Student: The target is a winged helix-turn-helix transcriptional regulator from a candidate division KSB1 bacterium, possibly just one domain of it: MTTIHKGSDFKAAVFKALAHPNRLRILAALRAGEKCNCELGPLLELEQSNLSRHLLTLAEAGLVSARREGVRLIYRVTDPSVFALIDRAGVMIKKAFAQRAELLEIL

The starting antibody Fv, with heavy (HC) and light (LC) chains each numbered sequentially, is: VH: QVQLVQSGAEVKKPGSSVKVSCKASGGTFSRDAISWVRQAPGQGLEWMGGIGTSSGATNYAQKFQGRVTITADESTSTAYMELSSLRSEDTAVYYCARENESTLLALDIWGQGTMVTVSS VL: DIQMTQSPSTLSASVGDRVTITCRASRDVLSRLAWYQQKPGKAPKLLIYLASRLQSGVPSRFSGSGSGTEFTLTISSLQPDDFATYYCQQNFDGGIYTFGGGTKVEIK

A model of the two together, with the target as the first chain:
Amino acid sequence: MTTIHKGSDFKAAVFKALAHPNRLRILAALRAGEKCNCELGPLLELEQSNLSRHLLTLAEAGLVSARREGVRLIYRVTDPSVFALIDRAGVMIKKAFAQRAELLEIL
Amino acid sequence: QVQLVQSGAEVKKPGSSVKVSCKASGGTFSRDAISWVRQAPGQGLEWMGGIGTSSGATNYAQKFQGRVTITADESTSTAYMELSSLRSEDTAVYYCARENESTLLALDIWGQGTMVTVSS
Amino acid sequence: DIQMTQSPSTLSASVGDRVTITCRASRDVLSRLAWYQQKPGKAPKLLIYLASRLQSGVPSRFSGSGSGTEFTLTISSLQPDDFATYYCQQNFDGGIYTFGGGTKVEIK
């Protein structure tokens, strides 16, 4: 595998981890600080097994990490730079909707 | 580089207790948990329990519940494991290890081990 | 408790061989599995975390795969330094951590 091919695979893994509404909601919930899985489940209305699979997918991509407090796991965002990616996607979407809304007004 | 340095070897009589220390050197515990793992001669690894170093919250393997007490002193960056009512089958090397956040709680740094020998 | 079964318990191989060690969990642990290397008289050393992630400083001839209940550690080309006992360990959410029974790799 070439260096360029490996680099694209790493980037794709990050974007694949972000490509789920519930994983974006988990990251949003962690934006202001760490939370235990016991808080995240009720907050996001996610069953614990489903939550655990999403948290693992994010952790495998390096987007969240955890520390142990007895039987509880306390999750946090590993690198807040992920929010720049997510926020930029929002900017792109708003731009596209504004352009669409402008076109509809011409009608 | 963080290192975990454990207290020295101990020889104990059955029925007594042992307390092994584990000190972080070249850094602090930070937000990490410390696990205790033992290994009897010629045997595999056996997780005993762990402690969140900031909160003091513990979790113990059922086999050791009631006999093991794990503590931490954040000011000295030292964790302790005390095993009571010692028996000859408690003869083992006792390790402390750091549960690392970035590896999603894999044990990334291990102490050198403390041999505890229980004999009459 | 989640039980971890390693196989084989012992294997003999020559330098340059591809070596595969298997670990089976009694329940789904997702990818919450680590691999450790232990040489005689020494503390264990982390090799692989999250089933497939290589720890810093570990040679690239080591790799891990699997998820759920079945996992493998592979050494692509066995070296003399790889004589050791290898352990898998599950660290599934909120549970008791457990180790496999170990696999001793002997160099022919």

Tutor: All structures and binding outcomes here are computed predictions, with nothing measured at the bench.

Student: HC E99, in CDR-H3, forms a salt bridge with the target's R68. Would HC E99Y be predicted to bind weaker than the starting template, or stronger?

Tutor: Weaker, most likely. The candidate has no reliable modelled pose, but tyrosine presumably cannot replace the charge pairing with R68.

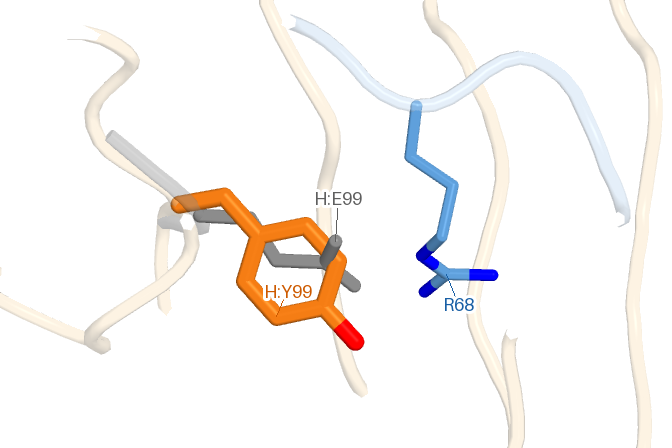
HC E99Y laid onto the template's pose near target R68, with the old side chain gray, the new one orange and the target blue. Each close-up shows one of several predicted models, with close polar atoms joined by dashes; the text goes by what most predictions agree on, which may be fewer bonds.

Student: HC E101, in the same loop, rests against target A66 and R67 and pairs with R76. Suppose HC E101L were introduced. What would happen to predicted binding?

Tutor: It would probably weaken, and the docking becomes uncertain. Leucine can pack, but offers R76 no opposite charge.

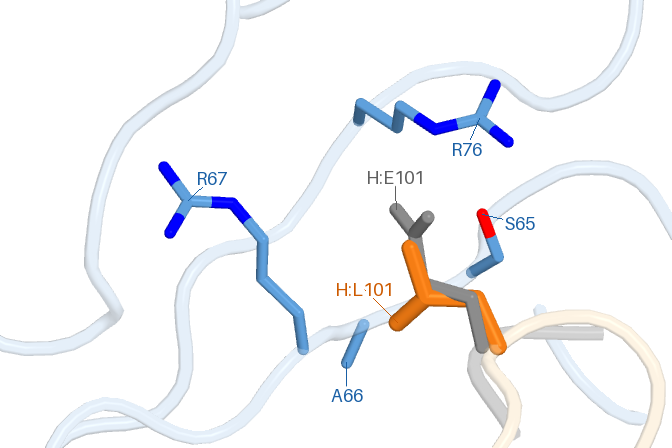
HC E101L laid onto the template's pose, with target S65, A66, R67 and R76.

Student: HC G52, in CDR-H2, only grazes target R68. Is HC G52Y, together with HC E99Y at the R68 salt bridge, expected to bind worse?

Tutor: Yes, worse, by prediction, with no dependable pose. HC E99Y is unfavorable alone, so this says little about HC G52Y.

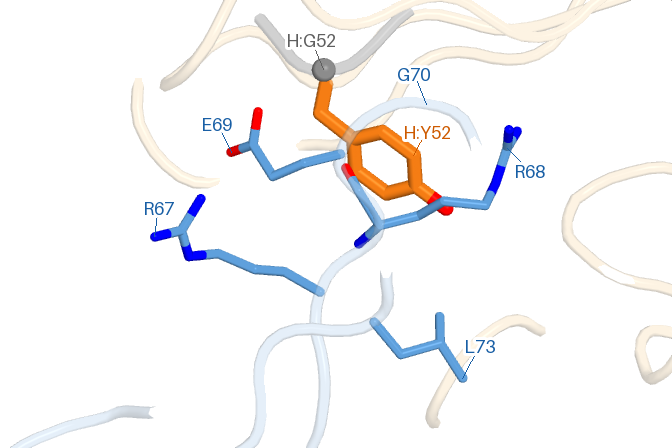
HC G52Y laid onto the template's pose, with target R67, R68, E69, G70 and L73.

Student: Back at HC E101, the partner of target R76, would the modelled binding of HC E101Y be weaker or stronger?

Tutor: Probably weaker, and its placement is unresolved. Tyrosine can hydrogen-bond but, like leucine, lacks the negative charge.

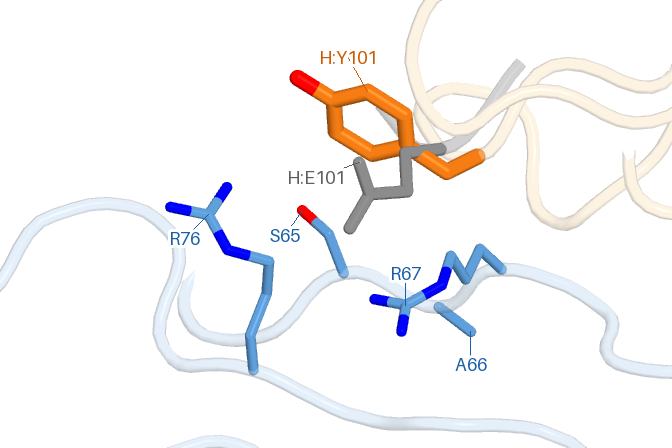
HC E101Y with target S65, A66, R67 and R76.

Student: LC L30, in CDR-L1, lies against the target's helix at S52, R53 and L56. What would LC L30E do?

Tutor: Predicted binding would likely weaken, with no trustworthy pose. Although target R53 is close, I infer that the spot suits nonpolar packing better than an acid.

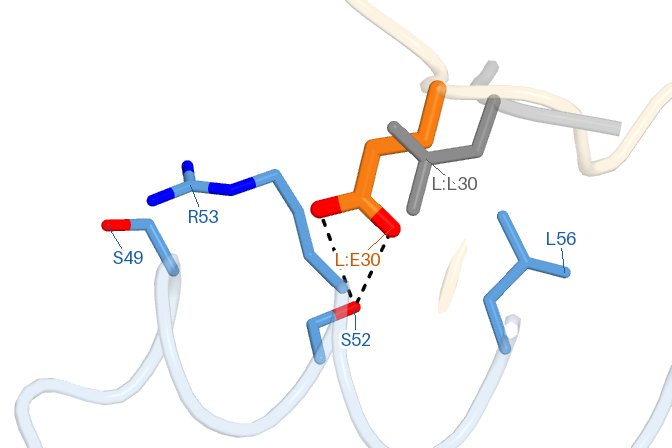
LC L30E with target S49, S52, R53 and L56.

Student: Is LC L30F, against that same helix, expected to bind worse?

Tutor: Yes, worse in the prediction, and again the pose is uncertain. Being hydrophobic seems insufficient; leucine's shape may matter too.

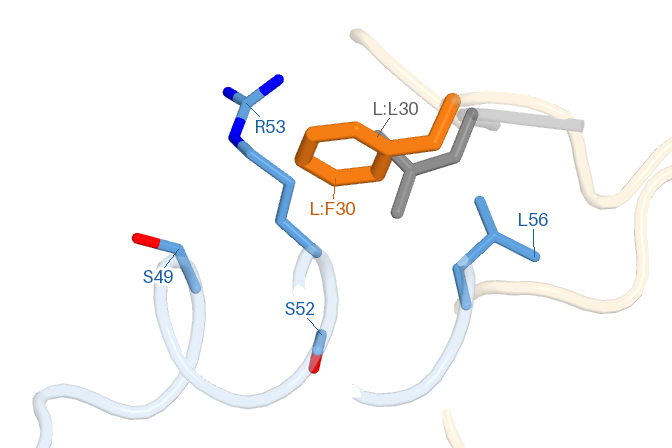
LC L30F with target S49, S52, R53 and L56.

Student: LC G94, in CDR-L3, just brushes target V71. Would LC G94V be predicted to bind weaker or stronger?

Tutor: Stronger, most likely, so it becomes the template. Valine nestles against target R68, V71 and L73, though LC L30 loses touch with S52. It probably fills a largely nonpolar space that glycine leaves empty.

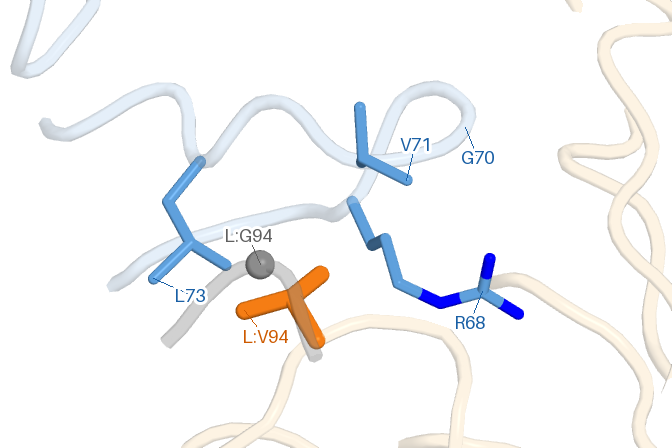
LC G94V with target R68, G70, V71 and L73.

Student: HC R31, in CDR-H1, pairs with target E34, leans on R67, and sits near the positive charges of R67 and R76. Suppose we introduce HC R31K?

Tutor: Computed binding would probably weaken. Lysine stays against R67 but loses the E34 salt bridge, perhaps through shorter reach. LC S31 also loses its hydrogen bond to target E60, and gains elsewhere, such as HC S54 bonding to E69, apparently fail to compensate.

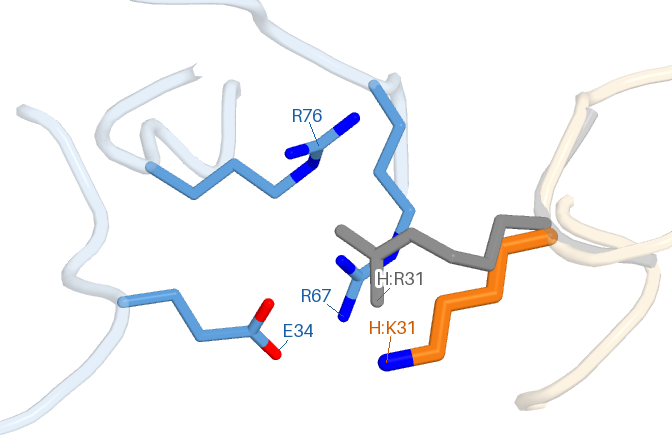
HC R31K with target E34, R67 and R76.

Student: HC A57, in CDR-H2, skims target E69 and G70, while LC R53, in CDR-L2, hydrogen-bonds to the backbone of E60. Is HC A57I with LC R53E expected to bind worse?

Tutor: Yes, far worse in the prediction, with no credible pose. The new acid may repel E60, or isoleucine may crowd the target's loop; the effects cannot be separated.

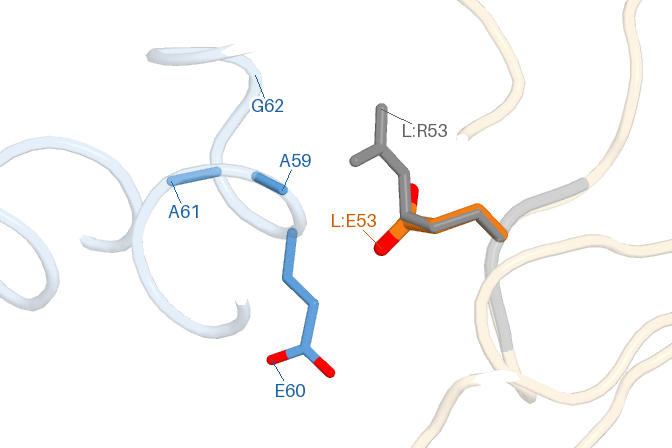
LC R53E laid onto the template's pose, with target A59, E60, A61 and G62.

Student: HC E101 now hydrogen-bonds to target S65, besides packing along that strand and pairing with R76. Would the predicted binding of HC E101D be weaker or stronger?

Tutor: Likely weaker, with the docking in doubt. Aspartate keeps the charge but is shorter. Taken with leucine and tyrosine, this suggests the position needs both charge and reach.

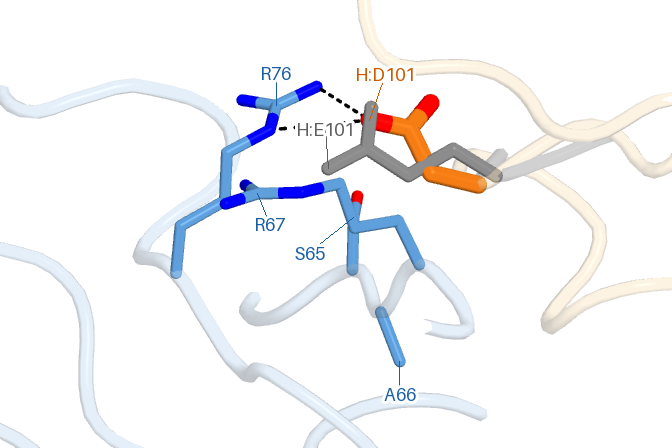
HC E101D with target S65, A66, R67 and R76.

Student: Next door, HC S102 makes only glancing contact with target S65. What would HC S102R do to modelled binding?

Tutor: It would likely improve, and this is the new template. Arginine also only grazes S65, while LC L50 gains contact with target A59. The contacts don't really explain the gain.

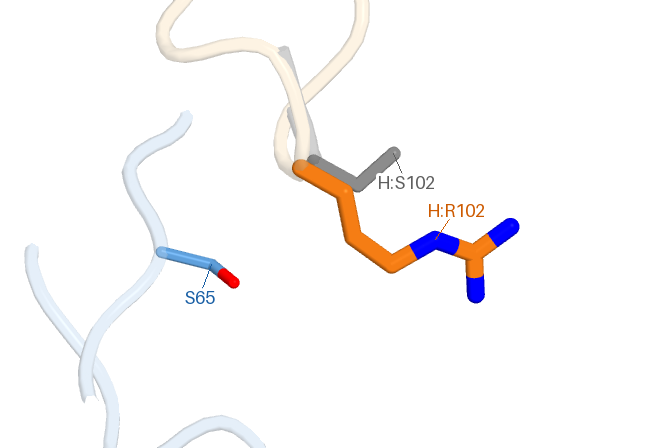
HC S102R with target S65.

Student: LC S31 hydrogen-bonds to target E60, and LC R53 to that residue's backbone. Is LC S31R with LC R53F expected to bind worse?

Tutor: No, better, by prediction, and both carry forward. LC R31 forms a salt bridge with E60 and lies against target L56, while LC F53 rests on E60. LC R32 and LC L50 lose their contacts with L56 and A59, respectively. Charge pairing plus aromatic packing plausibly suits this helix, but neither mutation can be credited alone.

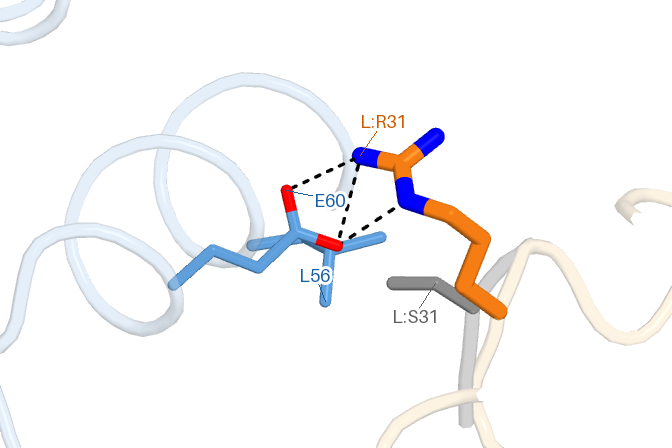
LC S31R with target L56 and E60.

Student: HC L105, in CDR-H3, sits against target R67, R68 and L73. Would HC L105Q be predicted to bind weaker or stronger?

Tutor: Stronger, most likely, and it joins the template. Glutamine keeps contact with R68 and hydrogen-bonds to the backbone of target A66, while HC E101 regains its bond to S65. An amide can satisfy a strand's exposed backbone as leucine cannot, which may explain the result.

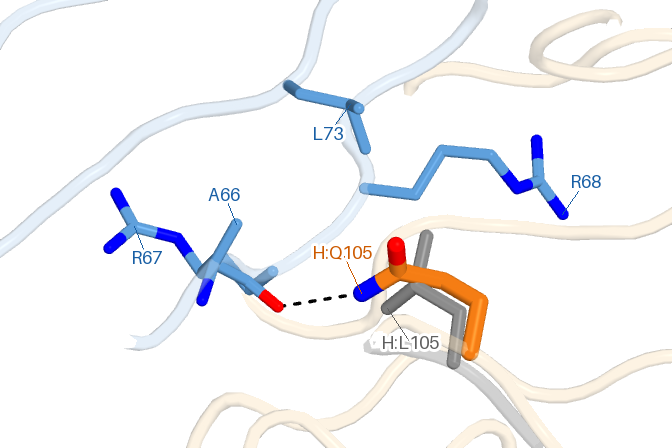
HC L105Q with target A66, R67, R68 and L73.

Student: HC R102 now lies near the like charge of target R76. Suppose it becomes lysine, HC R102K?

Tutor: Probably little change at all in predicted binding, so the template keeps arginine. Lysine lightly touches target S65 and T78, and LC D28 pairs with target R53. Either long, basic side chain seems acceptable here.

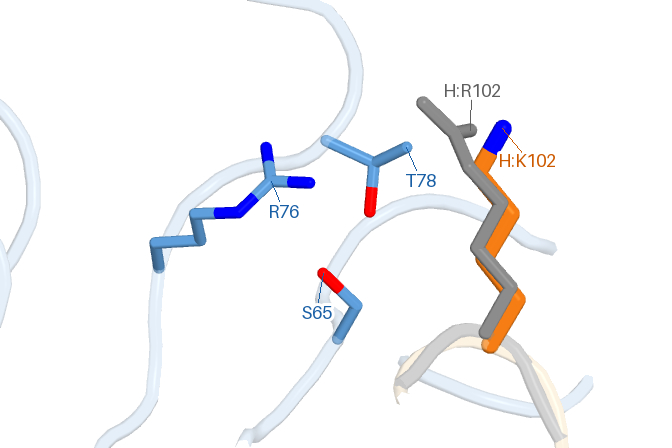
HC R102K with target S65, R76 and T78.

Student: HC S35, in CDR-H1, scarcely reaches target R68. Is HC S35K expected to bind worse?

Tutor: Yes, the prediction is far worse, and no pose is convincing. Lysine may crowd the site and put a positive charge beside R68.

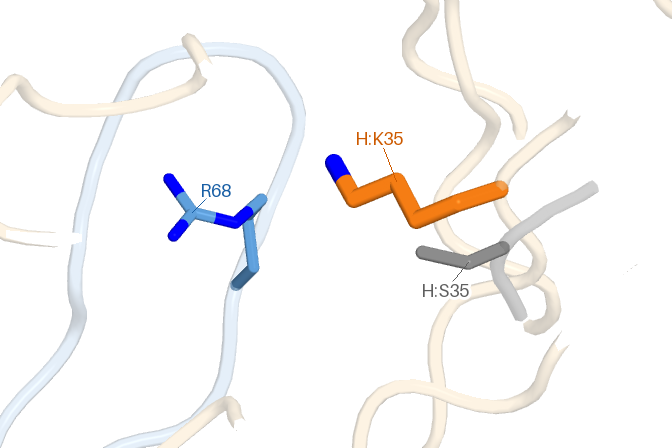
HC S35K with target R68.

Student: In the current template, LC L30 contacts target S52, R53 and L56. Would the computed binding of LC L30F be weaker or stronger in this setting?

Tutor: Weaker, most likely. This time there is a pose to inspect: of those contacts, the ring keeps only R53, and HC E101 loses its bond to target S65. Leucine apparently fits the helix better.

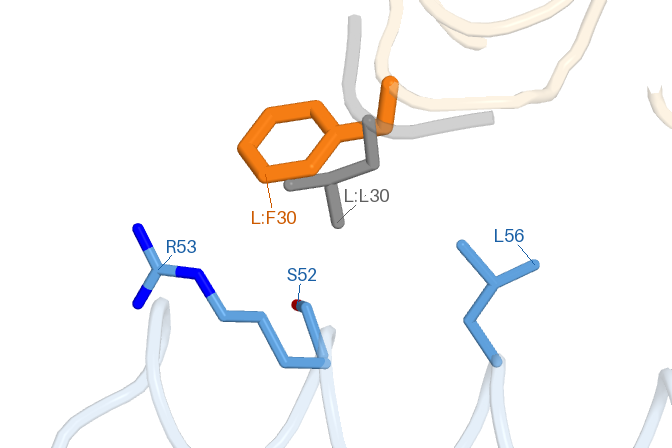
LC L30F with target S52, R53 and L56.

Student: HC L104, in CDR-H3, is tucked against target A59 and A66. What would HC L104V do to predicted binding?

Tutor: It would probably weaken. Valine merely brushes target L56 and seems too short to reach the alanines. LC R31 also loses its L56 contact, though LC R32 picks one up.

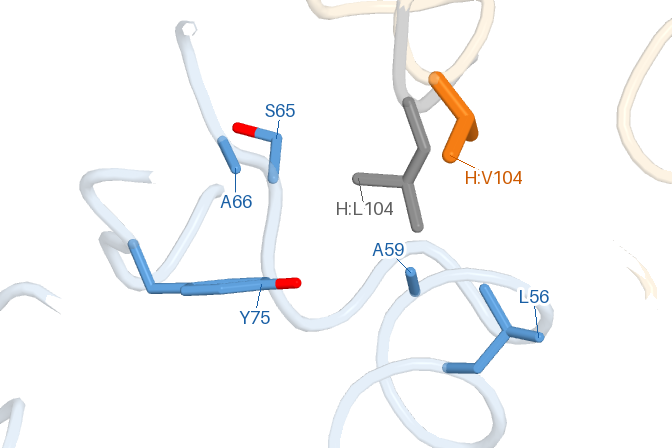
HC L104V with target L56, A59, S65, A66 and Y75.

Student: Which design comes out best overall?

Tutor: The template carrying HC S102R, HC L105Q, LC S31R, LC R53F and LC G94V. It is predicted to bind far better than the start, with a confidently modelled interface: VH: QVQLVQSGAEVKKPGSSVKVSCKASGGTFSRDAISWVRQAPGQGLEWMGGIGTSSGATNYAQKFQGRVTITADESTSTAYMELSSLRSEDTAVYYCARENERTLQALDIWGQGTMVTVSS VL: DIQMTQSPSTLSASVGDRVTITCRASRDVLRRLAWYQQKPGKAPKLLIYLASFLQSGVPSRFSGSGSGTEFTLTISSLQPDDFATYYCQQNFDVGIYTFGGGTKVEIK

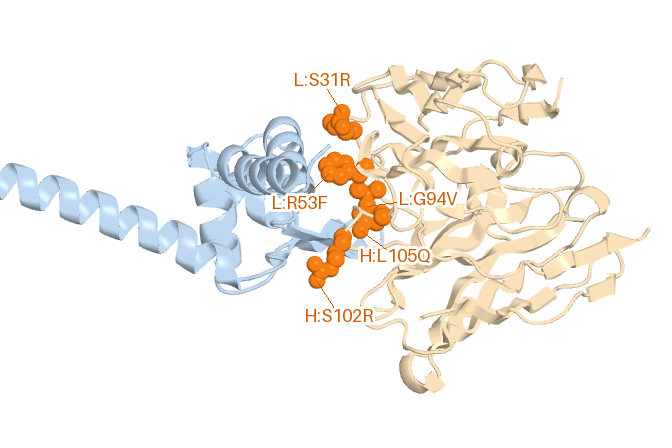
The final complex, with the target pale blue, the binder pale orange and side chains that differ from the start as orange spheres.

Student: So what does this target want from a binder?

Tutor: The predictions favor well-placed opposite charges: glutamates at HC 99 and HC 101 for the target's R68 and R76, and arginine at HC 31 for its E34. Along the target's strand, they favor glutamine at HC 105 for the A66 backbone, and valine at LC 94 against R68, V71 and L73.

On the target's helix, they favor leucine at LC 30 for S52, R53 and L56, and at HC 104, spanning A59 and the strand's A66. Arginine at LC 31 and phenylalanine at LC 53 are favored as a pair around E60. HC 102 takes arginine or lysine, for unclear reasons.

They argue against removing either CDR-H3 acid, shortening HC 31, HC 101 or HC 104, putting an acid or a ring at LC 30, placing lysine at HC 35 beside target R68, and combining HC A57I with LC R53E.